A methionine on the target, Osmotically inducible protein C from Hyphomicrobiales, stands out in this site: the first helix, the third helix and a loop of a 94-residue minibinder all gather around it. The structures and binding changes described here come from computational prediction, not from lab measurement.

Target sequence: MFLAALAACMIKGIERAMPMLKFDLRGVEVKLHGVRQDSPPKMNSIDYELIVDTDETDHRLELLHGNVRKYGTISNTIAEAVRLEGVIRRKV

Starting binder: SRVLAELLRLRRRLRRLYRRADRKLRREGSERVRIFREMIGSQIDFVREGIRVVRERLAAGIDYDDNPEDLRAAQGFFEDTRDFIAIMRALLRQ

This is the structural model for those sequences.
């Protein structure tokens, strides 16, 4: 449940940025992986990968990544603070 | 351009918020506050790119104010930025 909500927030961040800044994104995929421990049971960290199909510059992709990370961080802070790390990459 | 004027206003608000986060970070040394300052910085960079894009199009004779889709997109961007500012103010008070 939490990982799905986080992914939705990240996708929303991308969708809000596209029309204002004239980002031309042909496709977006968000992959999330939570690292848990069993004893005691808890979420230790979340790794993410943003996969975009675009000809936008690396600089503009870094701006997009910062915006998307912002939405993920706000959600994570409100629910429960865990380490959130990830990357953005072009679809091959 | 009203869109450009609002972007400049929002950048000023974000810069003030950044300084507030920076002062809190210097007092407390908190990793939580450092992350908030970085998020505000990221939002400033995002608004700065918006200013660049709007200015570039104005120089080409294309005004966001005059295109309904562009104006709608700008208004959504403004709402999101205002919400971000409100959230950060609340989180920084903690």
């Amino acid at each position: 449940m939490f990982l799905a909500a986080l992914a939705a927030c990240m996708i929303k961040g991308i969708e809000r940025a596209m029309p204002m800044l004239k980002f031309d994104l042909r496709g977006v995929e968000v992959k999330l992986h939570g690292v848990r421990q069993d004893s005691p049971p808890k979420m230790n960290s979340i790794d993410y990968e943003l996969i975009v199909d675009t000809d936008e510059t690396d600089h503009r992709l870094e701006l997009l990544h910062g915006n998307v990370r912002k939405y993920g961080t706000i959600s994570n802070t409100i629910a429960e603070a865990v380490r959130l790390e990830g990357v953005i990459r072009r679809k091959v | 351009s009203r869109v450009l004027a609002e972007l400049l206003r929002l950048r000023r608000r974000l810069r003030r918020l950044y300084r507030r986060a920076d002062r809190k970070l210097r007092r407390e040394g908190s990793e939580r506050v450092r992350i908030f300052r970085e998020m505000i910085g990221s939002q400033i960079d995002f608004v700065r790119e918006g200013i660049r894009v709007v200015r570039e199009r104005l120089a080409a004779g294309i005004d966001y104010d005059d295109n309904p889709e562009d104006l709608r997109a700008a208004q959504g961007f403004f709402e999101d930025t205002r919400d971000f500012i409100a959230i950060m103010r609340a989180l920084l008070r903690q």

That methionine is target M20. Nearby, binder helix 2 lies along target L63, N67 and K70, while helix 3 runs from target K22 past R16 to T77. Residues belong to the binder unless labelled as the target's.

Step 1 is A73I, in helix 3. Benchmarked against the starting design, the variant ranks lower for predicted binding. A73 rests on target P19, and isoleucine reaches target M20 as well. The extra contact does not pay, perhaps because a β-branched side chain is awkward where helices approach closely. A73 stays.

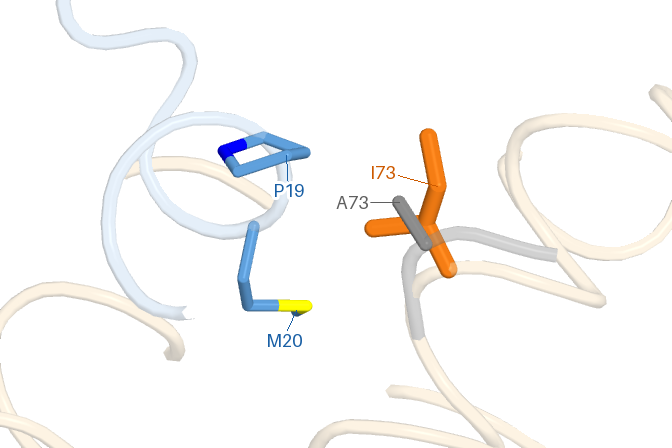
A73I beside target P19 and M20, with the old side chain in gray, the new one in orange and target residues in blue. Each close-up shows one of several predicted models, with close polar atoms joined by dashes; only those that persist from model to model count as bonds in the text.

Step 2 is F46A, in helix 2. This binder is predicted to hold the target more loosely. F46 covers a largely nonpolar patch formed by target A17, L21, L63 and N67, and with alanine the binder cannot be placed reliably at all. The patch probably needs more hydrophobic bulk than a methyl group supplies, and the substitution is dropped.

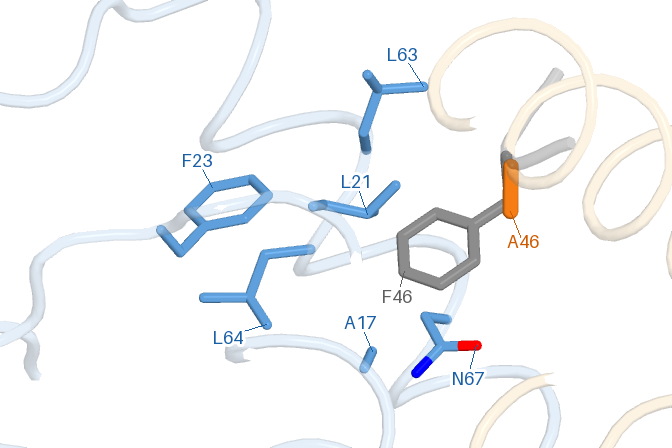
F46A among target A17, L21, L63 and N67.

Step 3 is D80L, in helix 3. In the model, it appears to leave the binder no better or worse at binding. A salt bridge to target R16 gives way to packing against target R16 and Y71, apparently an even trade. D80 is retained.

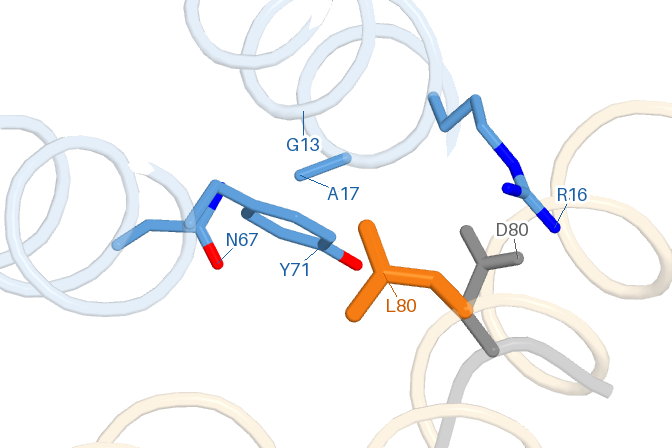
D80L with target R16, A17, N67 and Y71.

Step 4 is G76A, in helix 3. Carrying it, the binder improves in predicted binding. Glycine has no lasting contact with the target, whereas alanine leans on target R16. Alanine also favors a helix more than glycine does, so both packing and a steadier backbone may contribute. Elsewhere, F46 reaches target M18, E49 meets target L21 and F77 meets target A17, although D80 loses its salt bridge to target R16. The G76A variant becomes the best design so far.

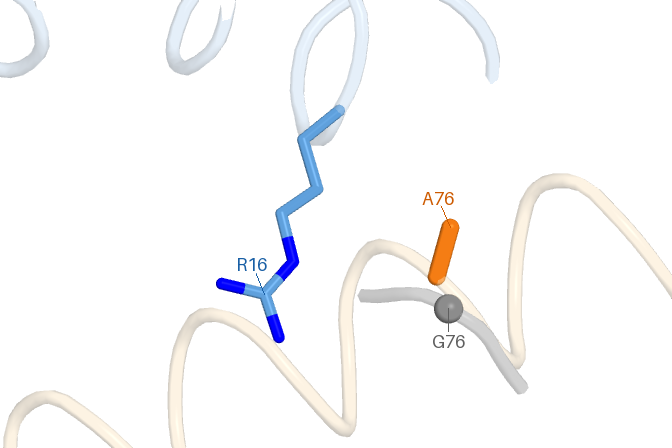
G76A next to target R16.

Step 5 is E49D, in helix 2. Against the target, the variant is computed to perform worse than the best design so far. Both acids pair with target R60 and touch target L63, but the shorter aspartate no longer reaches target L21. This suggests that glutamate's extra methylene matters even when the charge is preserved. E49 stays.

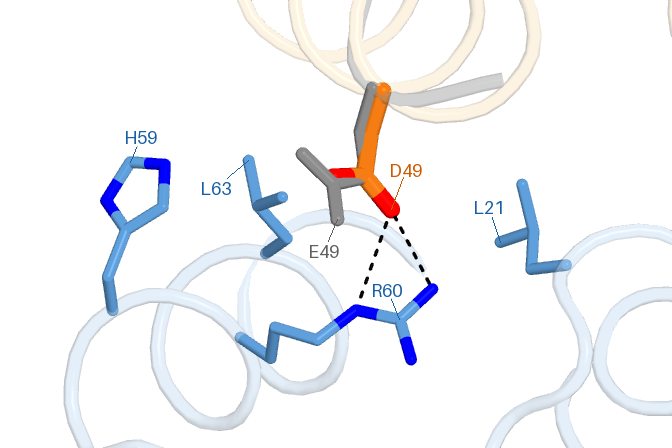
E49D with target L21, R60 and L63.

Step 6 is E56R, in helix 2. The prediction is weakened binding relative to the best design so far. Neither side chain keeps a contact with the target, so direct interactions do not explain the result. The charge reversal may act from a distance on a site rich in lysine and arginine. It is not kept.

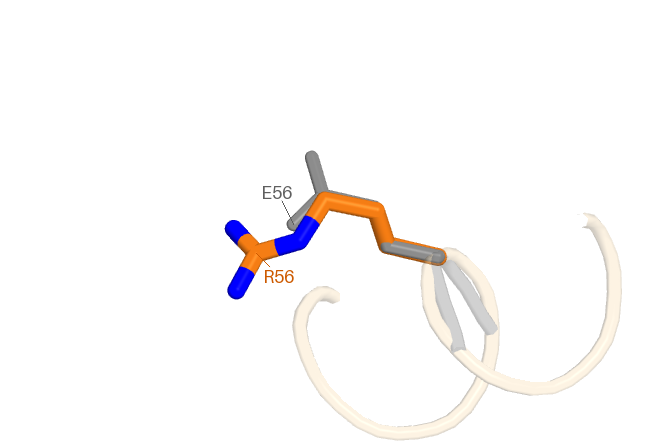
E56R, with no target residue near enough to be drawn.

Step 7 is D80I, in helix 3. Compared with the best design so far, the variant ranks lower for predicted binding. With G76A in place, D80 forms a salt bridge to target K70 and a hydrogen bond to target Y71. Isoleucine lies against target R16 and A17 but can make neither polar interaction. The aspartate lacks those partners in the starting design, which may be why leucine is tolerated in step 3. D80 stays.

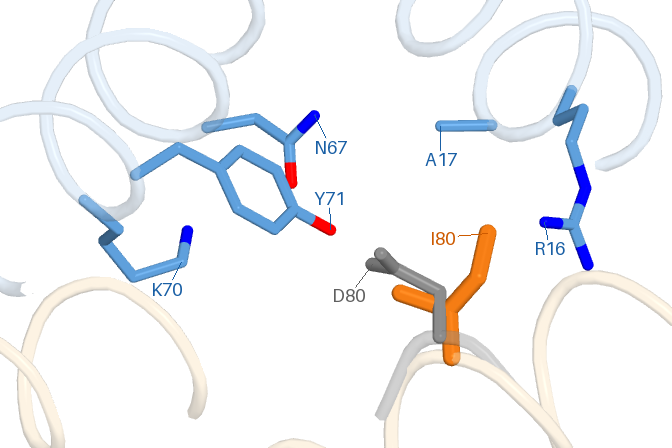
D80I among target R16, A17, K70 and Y71.

Step 8 is M88L, in helix 3. This binder is expected to hold the target about as tightly as the best design so far. Methionine only grazes target I74 and leucine makes no consistent contact, so little seems to be at stake here. M88 is retained.

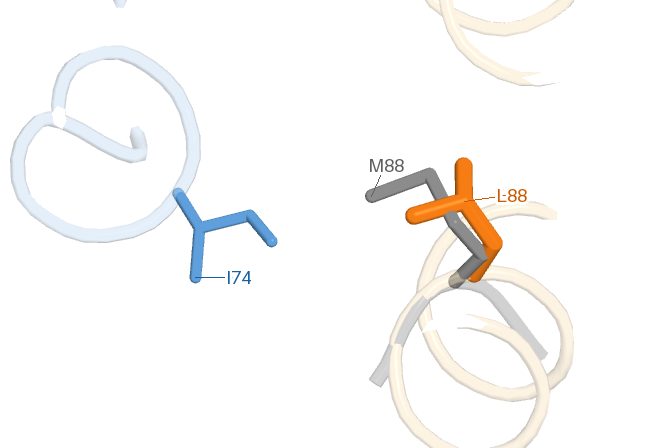
M88L near target I74.

Step 9 is D80M, in helix 3. In the model, it appears to leave the binder worse at binding. Methionine merely brushes target R16, N67 and Y71, giving up the aspartate's polar links to target K70 and Y71. Since methionine is unbranched and comfortable in a helix, those lost links look a likelier cause than side-chain shape, here and in step 7. The substitution is dropped.

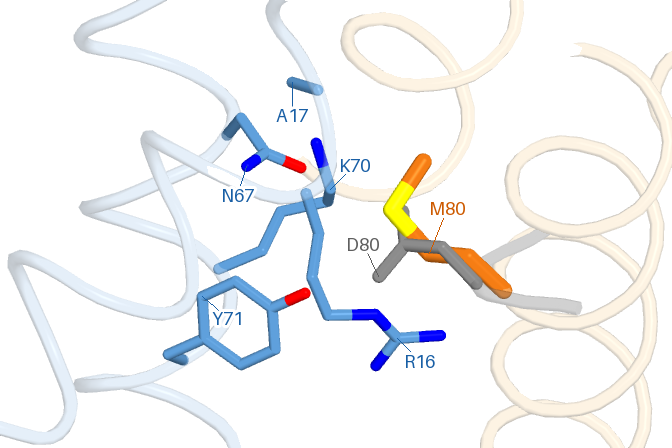
D80M among target R16, N67, K70 and Y71.

Step 10 is R57M, in helix 2. Carrying it, the binder is impaired in predicted binding. R57 lies against target K22 despite their shared positive charge. Methionine removes that repulsion but hardly reaches the lysine. Farther away, D80 swaps its salt bridge from target K70 to target R16, and D83 loses its own to target R16, so the cost may be indirect. R57 stays.

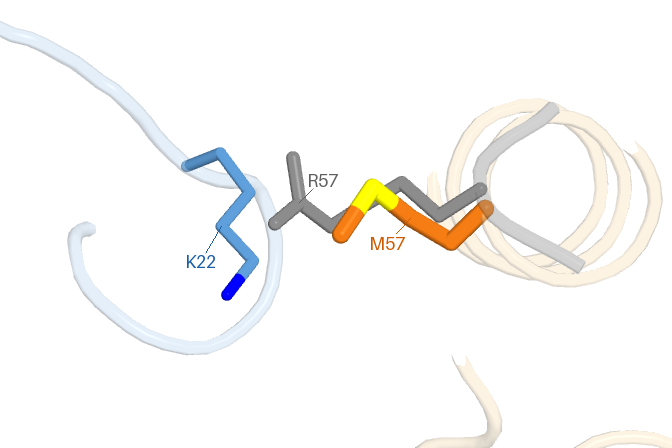
R57M beside target K22.

Step 11 is M39N, in helix 2. Against the target, the variant is computed to perform better than the best design so far. Methionine spans target K70, T73 and I74. Asparagine lets go of target I74 but keeps the other contacts and adds a hydrogen bond to target T73, on which F36 now also settles. A short amide plausibly suits the threonine's polar surroundings better than a long nonpolar chain. M39N is carried forward with G76A.

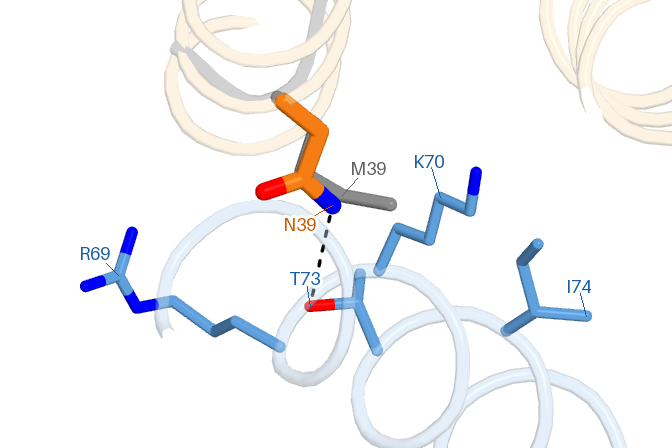
M39N with target K70, T73 and I74.

Step 12 is F84M, in helix 3. The prediction is weaker binding than for the best design so far. Either side chain rests on target K70, but with methionine both the N39 hydrogen bond and the F36 contact with target T73 disappear. The rigid ring may help hold this part of the interface in place. F84 stays.

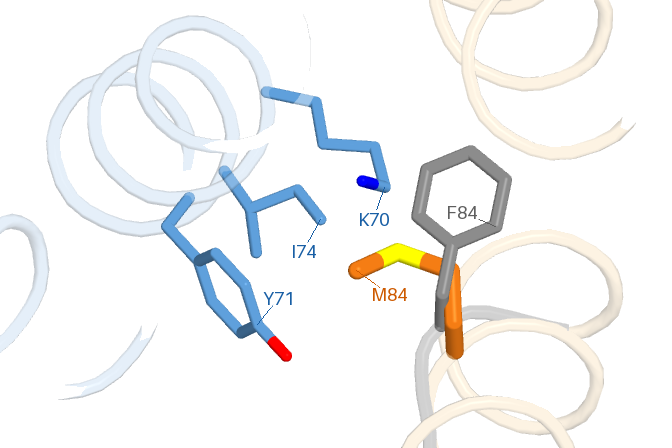
F84M with target K70, Y71 and I74.

Step 13 is F84I, at the same position. Set against the best design so far, the variant ranks lower for predicted binding. Contact with target K70 again survives, and F36 again leaves target T73. Together, the two substitutions suggest that hydrophobicity alone is not enough, and that a broad aromatic face better suits the lysine's long side chain. F84 is retained.

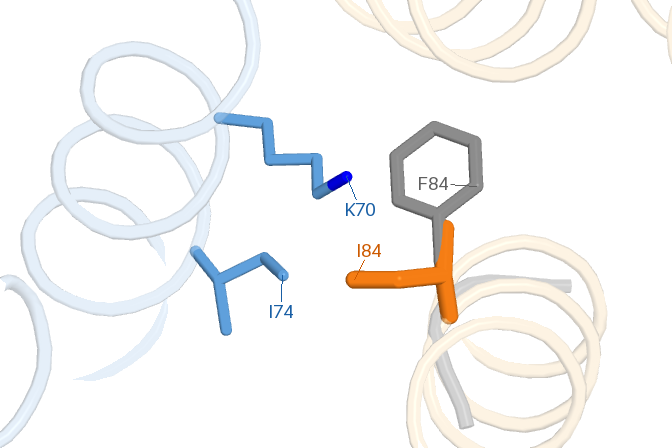
F84I beside target K70 and I74.

Step 14 is F46L, in helix 2. This binder is predicted to hold the target more tightly. Leucine keeps the ring's contacts with target L21, L63 and N67 while giving up target A17 and M18. Meanwhile, D80 regains its packing and salt bridge with target R16, and F77 forms a backbone-to-backbone hydrogen bond with the same arginine. Leucine may be large enough to fill the patch, unlike alanine, yet compact enough to let helix 3 seat better. The best design so far is now M39N+F46L+G76A.

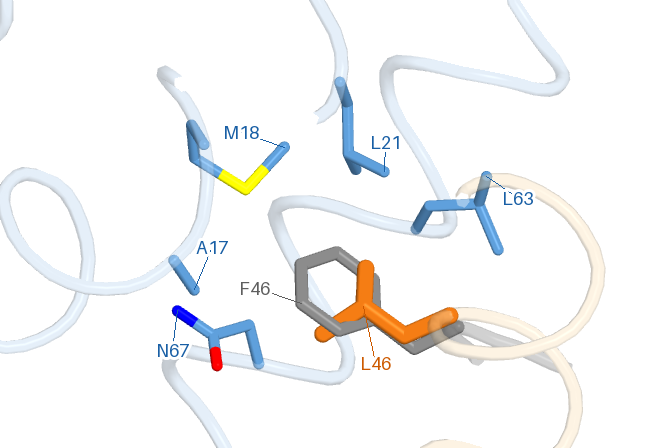
F46L among target A17, M18, L21, L63 and N67.

Step 15 is D70E, in helix 3. In the model, binding appears neither better nor worse. Both acids form a salt bridge with target K22, whose flexible side chain, on a loop, can probably accommodate either length. D70 stays.

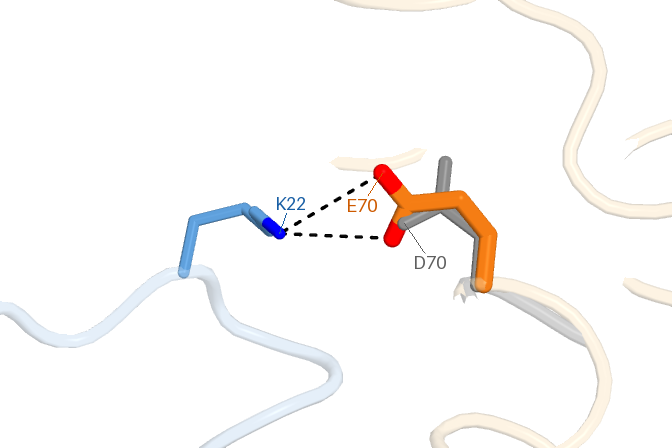
D70E next to target K22.

Step 16 is L91F, near the end of helix 3. Carrying it, the binder is essentially unchanged in predicted binding. Leucine touches target T77, and phenylalanine extends to target I74 as well. More coverage at this edge brings no evident benefit, and L91 is retained.

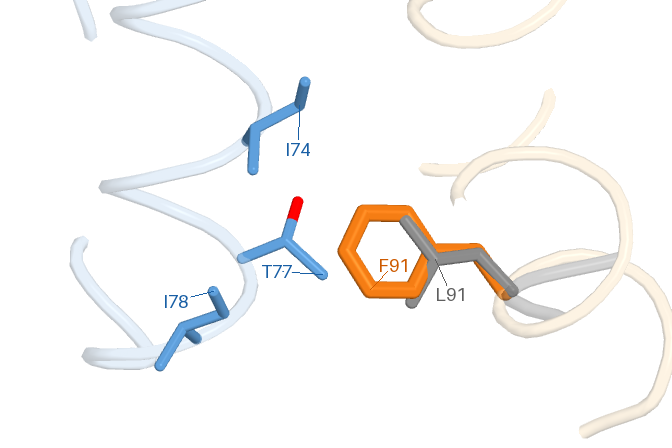
L91F with target I74, T77 and I78.

Step 17 is D80I, now on the M39N+F46L+G76A design. Against the target, the variant is computed to perform worse than the best design so far. Here D80 bridges to target R16 and K70 and hydrogen bonds to target Y71. Isoleucine offers only nonpolar contact with target R16 and A17, and both the A76 contact and the F77 hydrogen bond with target R16 are lost. A carboxylate again seems the better match for these basic residues, and D80 stays.

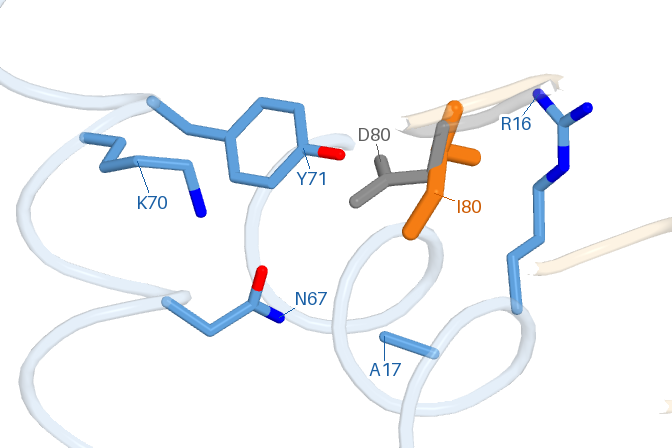
D80I surrounded by target R16, A17, K70 and Y71.

Step 18 is R57M, on the same design. The prediction is binding about level with the best design so far. As in step 10, methionine only skims target K22 and Y64 picks up contact with that lysine, but this time the helix 3 salt bridges hold. That may explain the different outcome, and it suggests that the effect depends on the rest of the binder. R57 is retained.

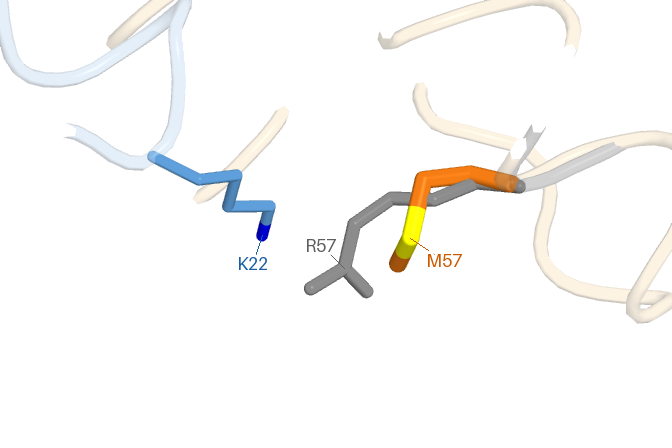
R57M near target K22.

The best design overall is M39N+F46L+G76A, which ranks far above the starting design for predicted binding and has a confidently modelled interface.

Final binder: SRVLAELLRLRRRLRRLYRRADRKLRREGSERVRIFRENIGSQIDLVREGIRVVRERLAAGIDYDDNPEDLRAAQAFFEDTRDFIAIMRALLRQ

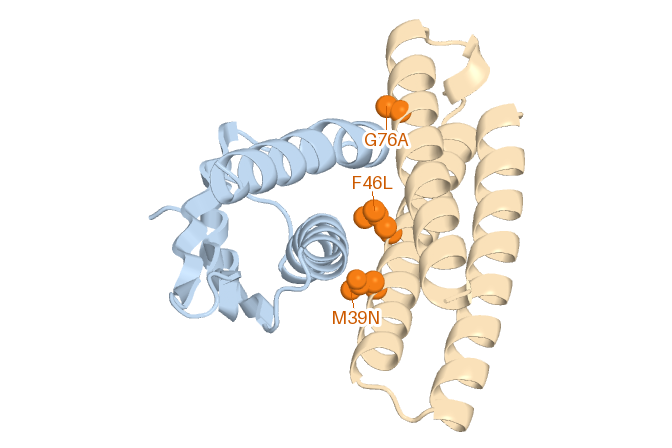
The whole final complex, with the target in pale blue, the binder in pale orange and the side chains of M39N+F46L+G76A as orange spheres.

On helix 2, the predictions favor a medium-sized hydrophobic residue at position 46 against target L21, L63 and N67, with leucine ahead of phenylalanine and alanine apparently too small. They favor a short hydrogen-bonding side chain at 39 for target T73, and an acid at 49 long enough to touch target L21 while pairing with target R60.

On helix 3, they favor alanine at 73 and 76, facing target P19 and R16 respectively, an aspartate at 80 among target R16, K70 and Y71, and phenylalanine at 84 against target K70. Positions 70, 88 and 91 tolerate the conservative substitutions tried. L7, Y64, A74 and F77 surround target M20 in the final model, though no step tests them.

The predictions argue against added bulk at 73, a shorter acid at 49, arginine at 56, loss of the ring at 84, and a nonpolar residue at 80 once the aspartate engages target K70 and Y71. Replacing R57 with methionine brings no predicted gain, even though it removes a like charge beside target K22.